# Designing an antibody Fv against a WIYLD domain-containing protein

The target is a WIYLD domain-containing protein from the 50 kb inversion clade.

Target sequence: MAPNPRVTNAYNAMRTLGISDDEVRPVLKRLLKVYGNSWELIEEDNYQTLVHAYFESMEYQVSTNFFYLSIYTSI

Starting Fv, numbered sequentially along each chain: VH: DVQLQESGPGLVKPSQSLSLTCTVTGYIITPYSRENWIRQFPGNELEWMGYIDYDERKSYNPSLKSRISITRDTSKNQFFLQLNPVTTEDTATYYCARWIAETLTLAYWGQGTLVTVSA VL: DIKMTQSPSLMSASPGEKVTMTCSASSSAGYVYWYQQKPRSSPKPWIYLGSNLASGVPARFSGSGSGTSYSLTISSMEAEDAATYYCQQTYNGIYTFGAGTKLEIK

Folding the sequences together gives this model.
């Protein structure tokens, strides 16, 4: 089966920020469900909702000092 | 728990500058956060003033564009509103708020701070 | 250039009554969101993307509509539902609020 180009394009956009496909996949899946499969809401303004949702999910995972490590190592 | 708290002078004279600070706890402001200012006039009308977003991108209400500046300092977990110059028509309760992508809403608001512009 | 018109500006309802309020946008370009505000409190998200209930919102609330016409409905009024409800739309990064509908309990 041919890959979905909208998924590929979303992964490519997030890679330019240093975010891997594995990190994006669960966030993208959740947003599509919440947005009723509206790719337009995902793709608008250079994937800004996907970028925001990724960093929001990182906040949920932070318990104490994880955010400081993320600042120094990946963004 | 995410909390936002507005602070600044409650009284400002016309033609001067209004400066407000929003201090955030329970969440760390990153370059990828979207932080907003909203005000509520006497009579309860709400007006979105603007936001600062990732890469220091900004969106301002066109009615305020020549007078408004929103900035942030991630090292202090704070963001700021400056409105210059002000008139008595700028008297309002000022809120800071955090937008979240999961719902596309202004999900968390501060309690608001009343600013009166009077001679 | 979006203008949001809410109707009515003021209404009241007895416990158990069905309540419907409306919101009209000057453009169909965006989604409509609803916020609830009680006296001496900040607004809270209530309904997002036209019809999704925010966390903690009772099931008696619903949102509907499309294009330029949206409504918020309470199937059975309760005293705690007395509040002002604002609709809001986002277009091109600009957020616009309606003037609000104040809902009172009889």
């Amino acid at each position: 089966m041919a890959p979905n180009p909208r998924v590929t394009n979303a992964y490519n956009a997030m890679r330019t920020l240093g975010i891997s496909d594995d990190e994006v996949r669960p966030v993208l899946k959740r947003l599509l469900k919440v947005y009723g499969n509206s790719w337009e809401l995902i793709e608008e303004d250079n994937y800004q909702t996907l970028v925001h949702a990724y960093f929001e999910s990182m906040e949920y995972q932070v318990s104490t000092n994880f955010f400081y490590l993320s600042i120094y190592t990946s963004i | 728990d995410v909390q936002l708290q507005e602070s600044g002078p409650g009284l400002v004279k016309p033609s001067q500058s209004l400066s407000l600070t929003c201090t955030v706890t329970g969440y760390i402001i990153t370059p990828y956060s979207r932080e907003n200012w909203i005000r509520q006039f006497p009579g309860n009308e709400l007006e979105w003033m603007g936001y600062i977003d990732y890469d220091e991108r900004k969106s301002y209400n066109p009615s305020l564009k020549s007078r408004i500046s929103i900035t942030r300092d991630t090292s202090k977990n704070q963001f700021f509103l400056q409105l210059n110059p002000v008139t008595t028509e700028d008297t309002a309760t000022y809120y800071c708020a955090r937008w979240i992508a999961e719902t596309l809403t202004l999900a968390y608001w501060g309690q608001g701070t009343l600013v009166t512009v009077s001679a | 250039d979006i203008k949001m018109t809410q109707s009515p500006s003021l209404m009241s309802a007895s416990p158990g009554e069905k309540v419907t309020m409306t919101c009209s946008a000057s453009s169909s370009a965006g989604y409509v969101y609803w916020y609830q505000q009680k006296p001496r409190s900040s607004p809270k998200p209530w309904i997002y993307l036209g019809s999704n209930l925010a966390s903690g919102v009772p099931a008696r609330f619903s949102g509907s509509g499309s294009g330029t016409s949206y409504s918020l409905t309470i199937s059975s009024m309760e005293a705690e539902d007395a509040a002002t409800y604002y609709c809001q739309q986002t277009y091109n990064g600009i957020y616009t609020f309606g003037a609000g509908t104040k809902l009172e309990i009889k």

All structures and binding outcomes here are predictions from modeled interfaces, not measurements.

## The VH loops

What happens when VH D53P and Y54S in CDR-H2 are combined with VH A101Y in CDR-H3?

Result: Predicted affinity is far lower than for the parent sequence, meaning the best design so far. In the parent, VH D53 hydrogen-bonds to target H52 and VH Y54 rests against target Q48. VH A101 nestles against target T49, H52 and A53, its backbone bonding to Y35 and E56. Tyrosine may be too bulky there, but the variant cannot be placed reliably and no swap is isolated.

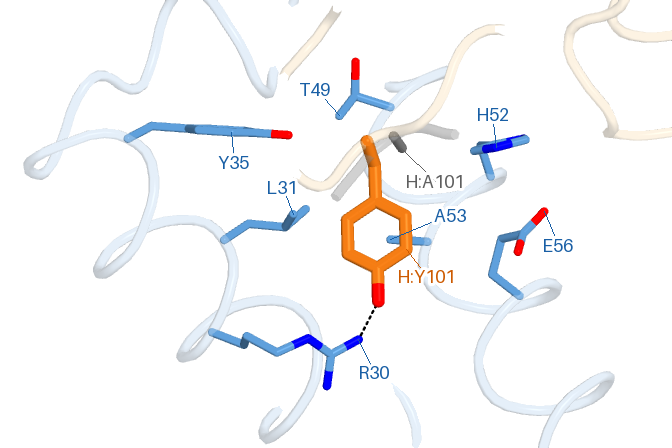
VH A101Y near target Y35, H52, A53 and E56, with the old side chain gray, the new one orange and target residues blue. These views use one predicted model apiece and draw its polar contacts as dashes; some don't hold up in repeat predictions, and the text doesn't count them.

How does VH R57K in CDR-H2 compare?

Result: The swap is predicted to be neutral, so the parent stays. Arginine forms a salt bridge with target D45, whereas lysine only grazes target Q48. VH Y54 also replaces VH Y32 against target V51. This particular bridge seems dispensable.

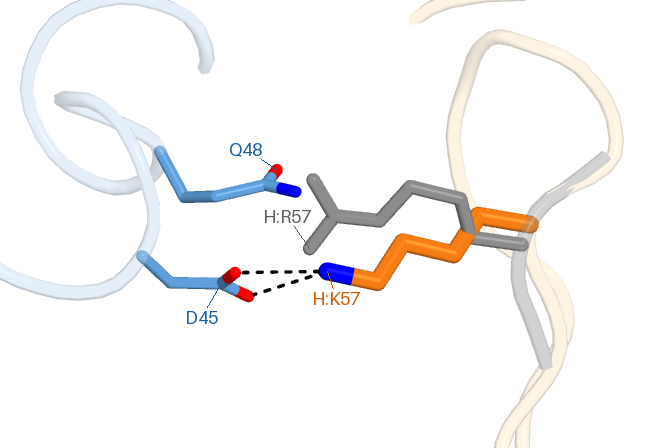
VH R57K with target D45 and Q48.

What follows from VH Y27V in CDR-H1 with VH E102W and L104E in CDR-H3?

Result: This variant is predicted to bind much more weakly, and its pose is uncertain. In the parent, VH Y27 lies against target E59, VH E102 skims the surface, and VH L104 meets target Y35 and L41. A charge beside those greasy side chains could be costly, though any of the swaps might be responsible.

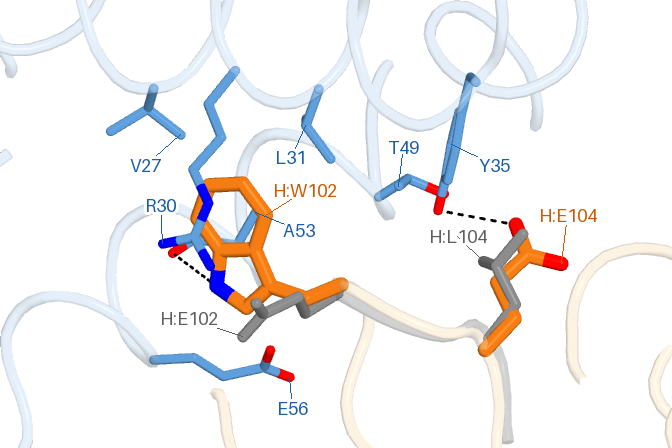
VH E102W and L104E near target L31, Y35 and E56.

How do VH Y32F, R57S and A101F, one in each VH loop, fare together?

Result: They are far inferior by the predicted score. VH Y32 originally contacts target V51, F55 and I75, and phenylalanine keeps its ring. Serine at VH 57 cannot form a salt bridge, while a ring at VH 101 may crowd the target helix. Without a dependable pose, the cause stays open.

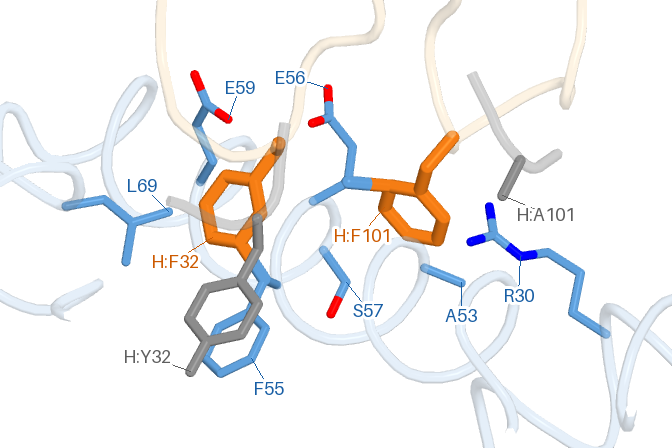
VH A101F and Y32F near target A53, F55 and E56.

## CDR-H1 and CDR-H2

What does VH Y27V do alone?

Result: Predicted affinity drops sharply, and no reliable pose emerges. Short, branched valine probably cannot replace the tyrosine against target E59, and may also reshape CDR-H1. This swap could by itself account for the earlier loss with VH E102W and L104E.

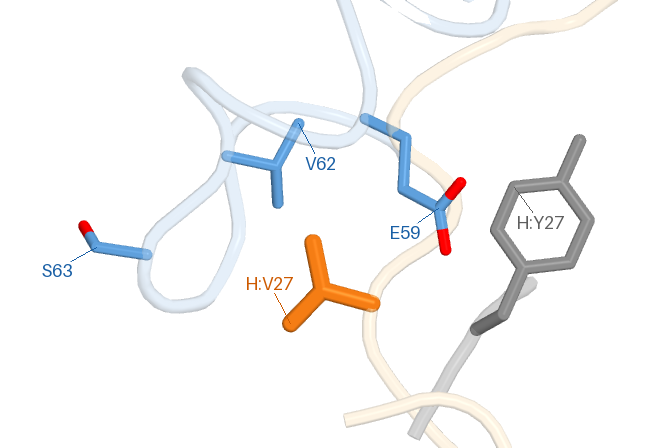
VH Y27V overlaid on the parent's pose near target E59.

What is the effect of VH S33Q in CDR-H1?

Result: It is predicted to be strongly deleterious, leaving the pose unresolved. Serine only brushes target H52, so lost contact explains little. The longer glutamine may simply lack room.

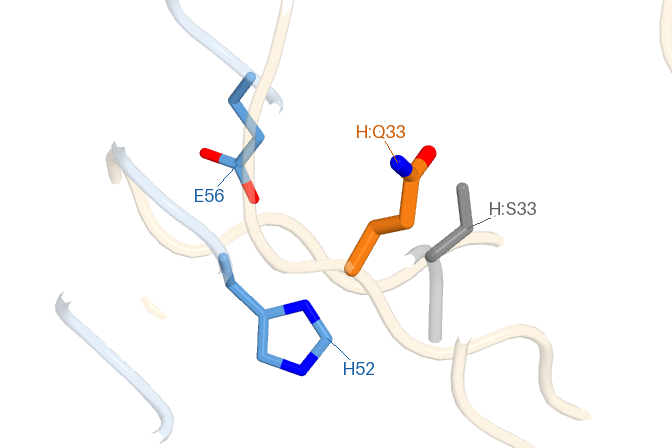
VH S33Q overlaid on the parent's pose near target H52 and E56.

How does VH Y54Q in CDR-H2 affect the design?

Result: Predicted affinity is about unchanged, and the parent is retained. Tyrosine leans on target Q48, while glutamine makes only a glancing contact with target V51. The ring appears to be optional.

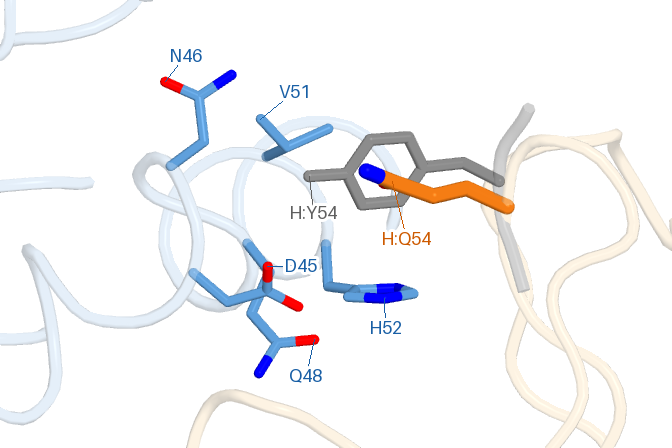
VH Y54Q with target Q48, V51 and H52.

What comes of VH G26S, Y27F and T30V, all in CDR-H1?

Result: The variant is predicted to bind more weakly. It adopts a different pose in which phenylalanine lacks the tyrosine's contact with target E59. VH positions 26 and 30 have no lasting contact before or after. The missing hydroxyl or an altered loop shape could be the cause.

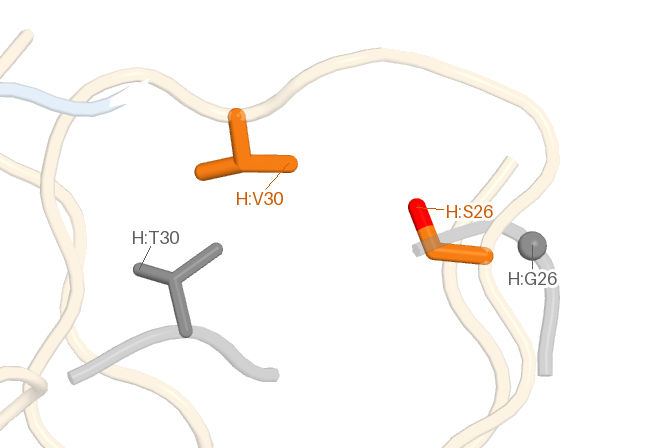
VH T30V and G26S, with the parent overlaid on the new pose and no target residue near enough to draw.

What if VH Y27F is instead paired with VH D53E and R57L in CDR-H2?

Result: Predicted affinity decreases. The pose shifts, and the swapped residues give up their contacts with target E59, H52 and D45. VH E53 hydrogen-bonds to target Y54 but sits against target E23, a like charge, which VH L57 also touches. Both shifted variants share Y27F, which makes it a suspect without proving the case.

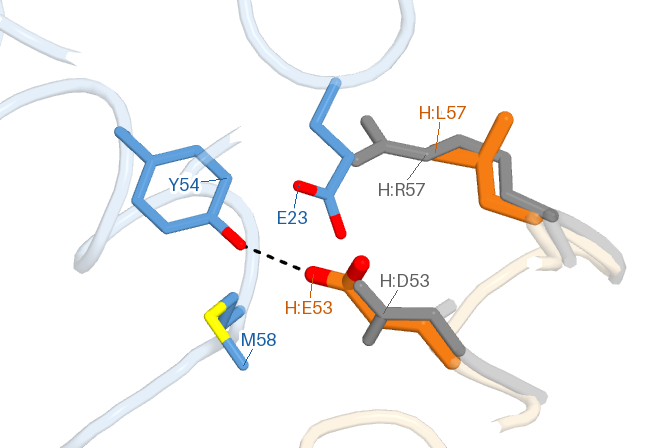
VH D53E and R57L near target E23 and Y54, with the parent overlaid on the new pose.

## CDR-H3 and CDR-L3

How does VH W99T in CDR-H3 perform?

Result: It is inferior by the predicted score. Tryptophan lies against target H52, which threonine hardly reaches. VH Y32 and D53 also lose their hydrogen bonds to H52, and new bonds to target Q48 and E56 evidently fail to compensate. The broad ring may steady the contacts around the histidine.

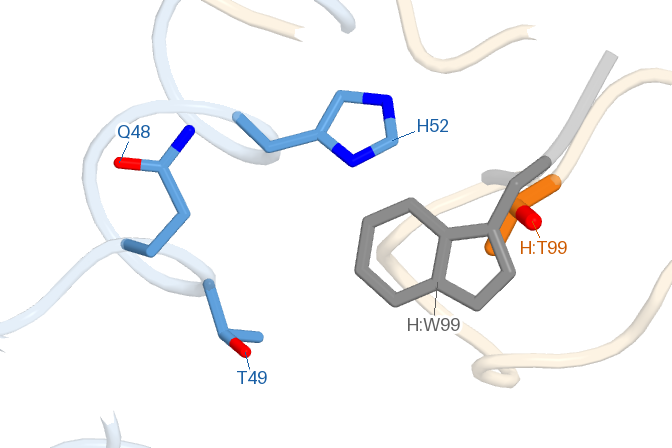
VH W99T with target Q48, T49 and H52.

What happens when VH Y27V joins VH R98H and W99S in CDR-H3?

Result: Much weaker binding is predicted, with no trustworthy pose. The swaps remove the tyrosine and the salt-bridging arginine at target E59, along with the ring against target H52. Since Y27V alone causes a large loss, little can be concluded about the other swaps.

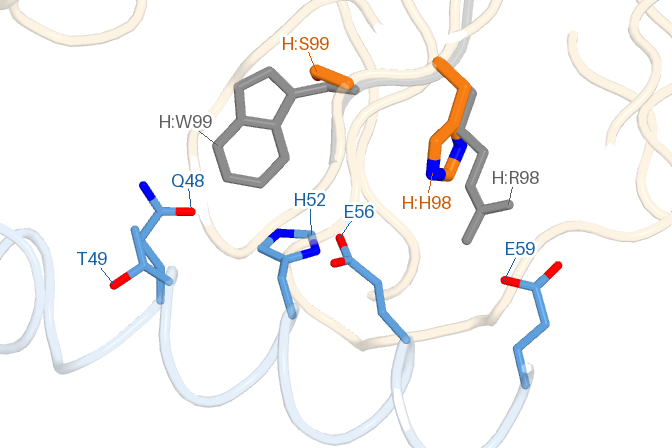
VH W99S and R98H overlaid on the parent's pose near target H52 and E59.

What does VL G93K in CDR-L3 do?

Result: Predicted affinity increases, and this variant becomes the parent sequence. Glycine has no stable contact with the target, whereas lysine reaches target D45 and forms a salt bridge. A long, positive side chain appears to suit this acidic loop.

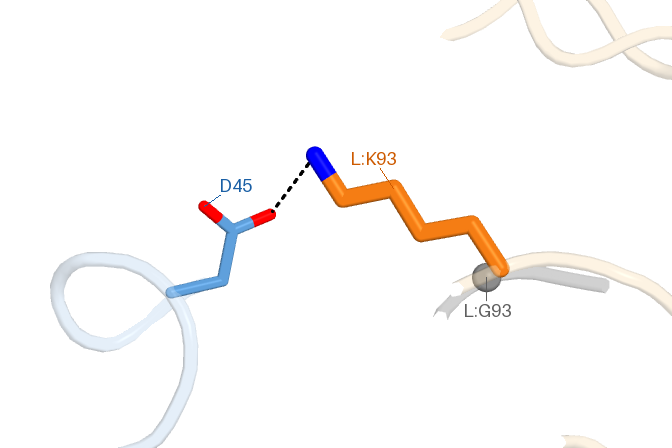
VL G93K with target D45.

How do VH P31R in CDR-H1, VH L104Y in CDR-H3 and VL Y91Q in CDR-L3 fare together?

Result: The variant is predicted to bind more tightly, and all three swaps carry forward. At VH 104, leucine meets target Y35 and L41, while tyrosine covers L41, E44 and T49 and hydrogen-bonds to E44. Nearby, VH W99 takes over target T49 from VH A101, and VL Y31 bonds to the backbone of target Y35. VH 31 and VL 91 make no steady contact before or after, so L104Y is the likeliest contributor, though it is not isolated.

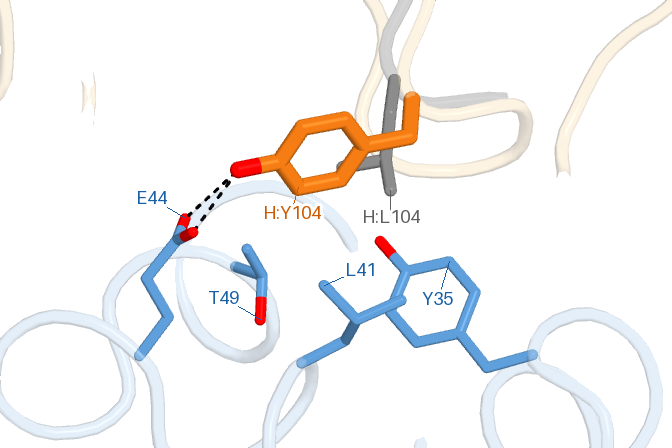
VH L104Y with target Y35, L41, E44 and T49.

## The VH loops and CDR-L2

What is the effect of VH Y54W and R57Y in CDR-H2 with VH A101E in CDR-H3?

Result: Predicted affinity is far lower, and the model finds no convincing pose. Larger rings replace the residues touching target Q48 and D45, and glutamate puts a negative charge where alanine sits beside target E56. Crowding and repulsion are both plausible, but the swaps cannot be separated.

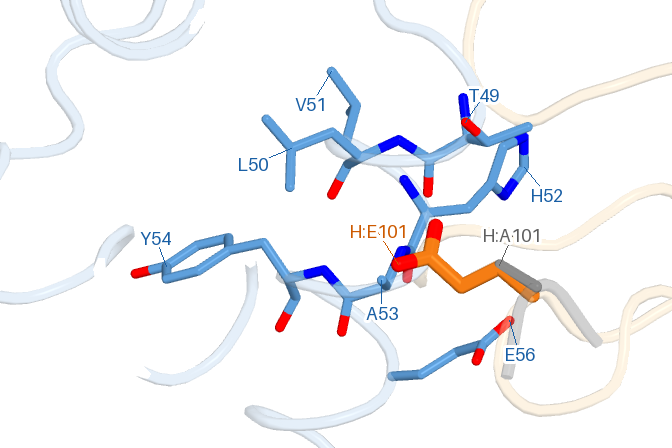
VH A101E overlaid on the parent's pose near target H52, A53 and E56.

How does VH W99R in CDR-H3 compare with the parent?

Result: The swap is predicted to be deleterious. Arginine still touches target H52 and adds hydrogen bonds to it and to Q48, but lacks tryptophan's contact with T49. VH E102 loses its backbone bond to target E56, and VH Y104 its packing against target E44. As with threonine, new polar contacts seem a poor substitute for the ring.

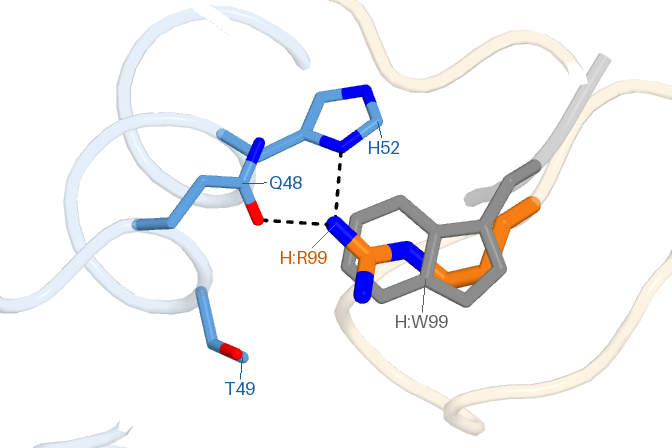
VH W99R with target Q48, T49 and H52.

What follows from VH E35W in CDR-H1?

Result: Predicted affinity decreases steeply. Neither residue steadily touches the target, so the bulk probably acts by displacing neighboring loops. The VH D53 bond to target H52, the VH R98 bridge to target E59 and the VH I100 contact with target E56 all disappear. VH Y27 gains contact with E56 and VH R31 bridges to E59, apparently to little avail.

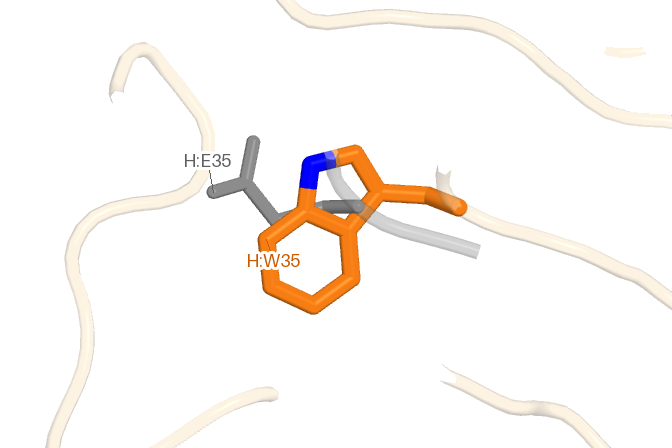
VH E35W, with no target residue near enough to draw.

What comes of VH Y54N in CDR-H2, VH A101S in CDR-H3 and VL L49I in CDR-L2?

Result: The combination is predicted to be beneficial and is kept. Where tyrosine only rested on target Q48, asparagine touches and hydrogen-bonds to both Q48 and H52. Serine preserves alanine's contacts and adds bonds to target E56 and the backbone of A53. Isoleucine, like leucine, sits against target V34 and Y35. The added bonds plausibly outweigh the loss of VH I100's contact with target E56 and VH E102's bridge to target R30, but no swap can be credited alone.

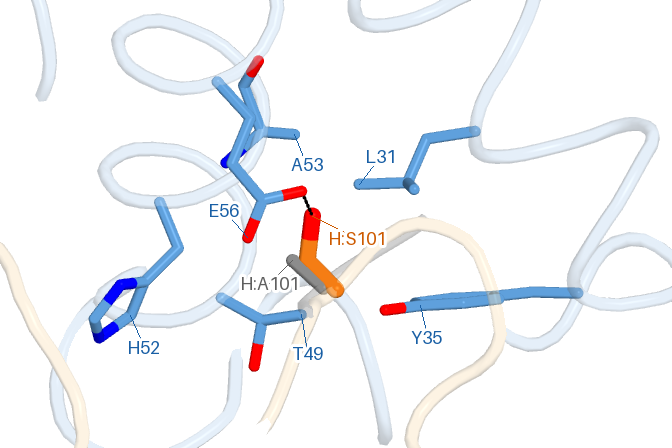
VH A101S with target Y35, H52, A53 and E56.

## What the target wants from a binder

The best design carries VH P31R, Y54N, A101S and L104Y with VL L49I, Y91Q and G93K. Its modeled interface is confident, and it is predicted to bind far more tightly than the starting Fv.

Final sequence: VH: DVQLQESGPGLVKPSQSLSLTCTVTGYIITRYSRENWIRQFPGNELEWMGYIDNDERKSYNPSLKSRISITRDTSKNQFFLQLNPVTTEDTATYYCARWISETYTLAYWGQGTLVTVSA VL: DIKMTQSPSLMSASPGEKVTMTCSASSSAGYVYWYQQKPRSSPKPWIYIGSNLASGVPARFSGSGSGTSYSLTISSMEAEDAATYYCQQTQNKIYTFGAGTKLEIK

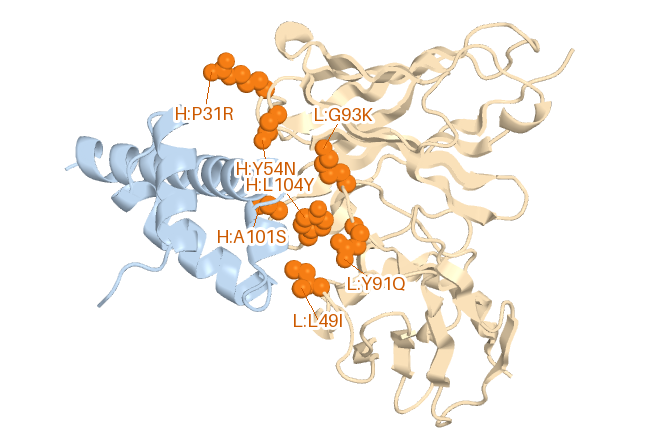
The final complex, with the target pale blue, the binder pale orange and side chains that differ from the start as orange spheres.

Along the target helix spanning Q48 to E59, the predictions favor tryptophan at VH 99 against H52, with hydrogen bonds from VH D53 and N54. VH Y32 covers target V51 and F55, and VH R98 pairs with target E59. VH 101 appears to need a small residue such as serine, although that evidence comes from combined swaps.

At the target's acidic E44 and D45, they favor lysine at VL 93 and, less certainly, tyrosine at VH 104. The target's V34, Y35 and L41 patch suits aliphatic or aromatic partners, supplied by VL I49, VL Y31 and VH Y104.

The predictions disfavor valine in place of VH Y27, threonine or arginine in place of VH W99, and added bulk at VH 33 or 35, even though those last two positions have little direct contact with the target.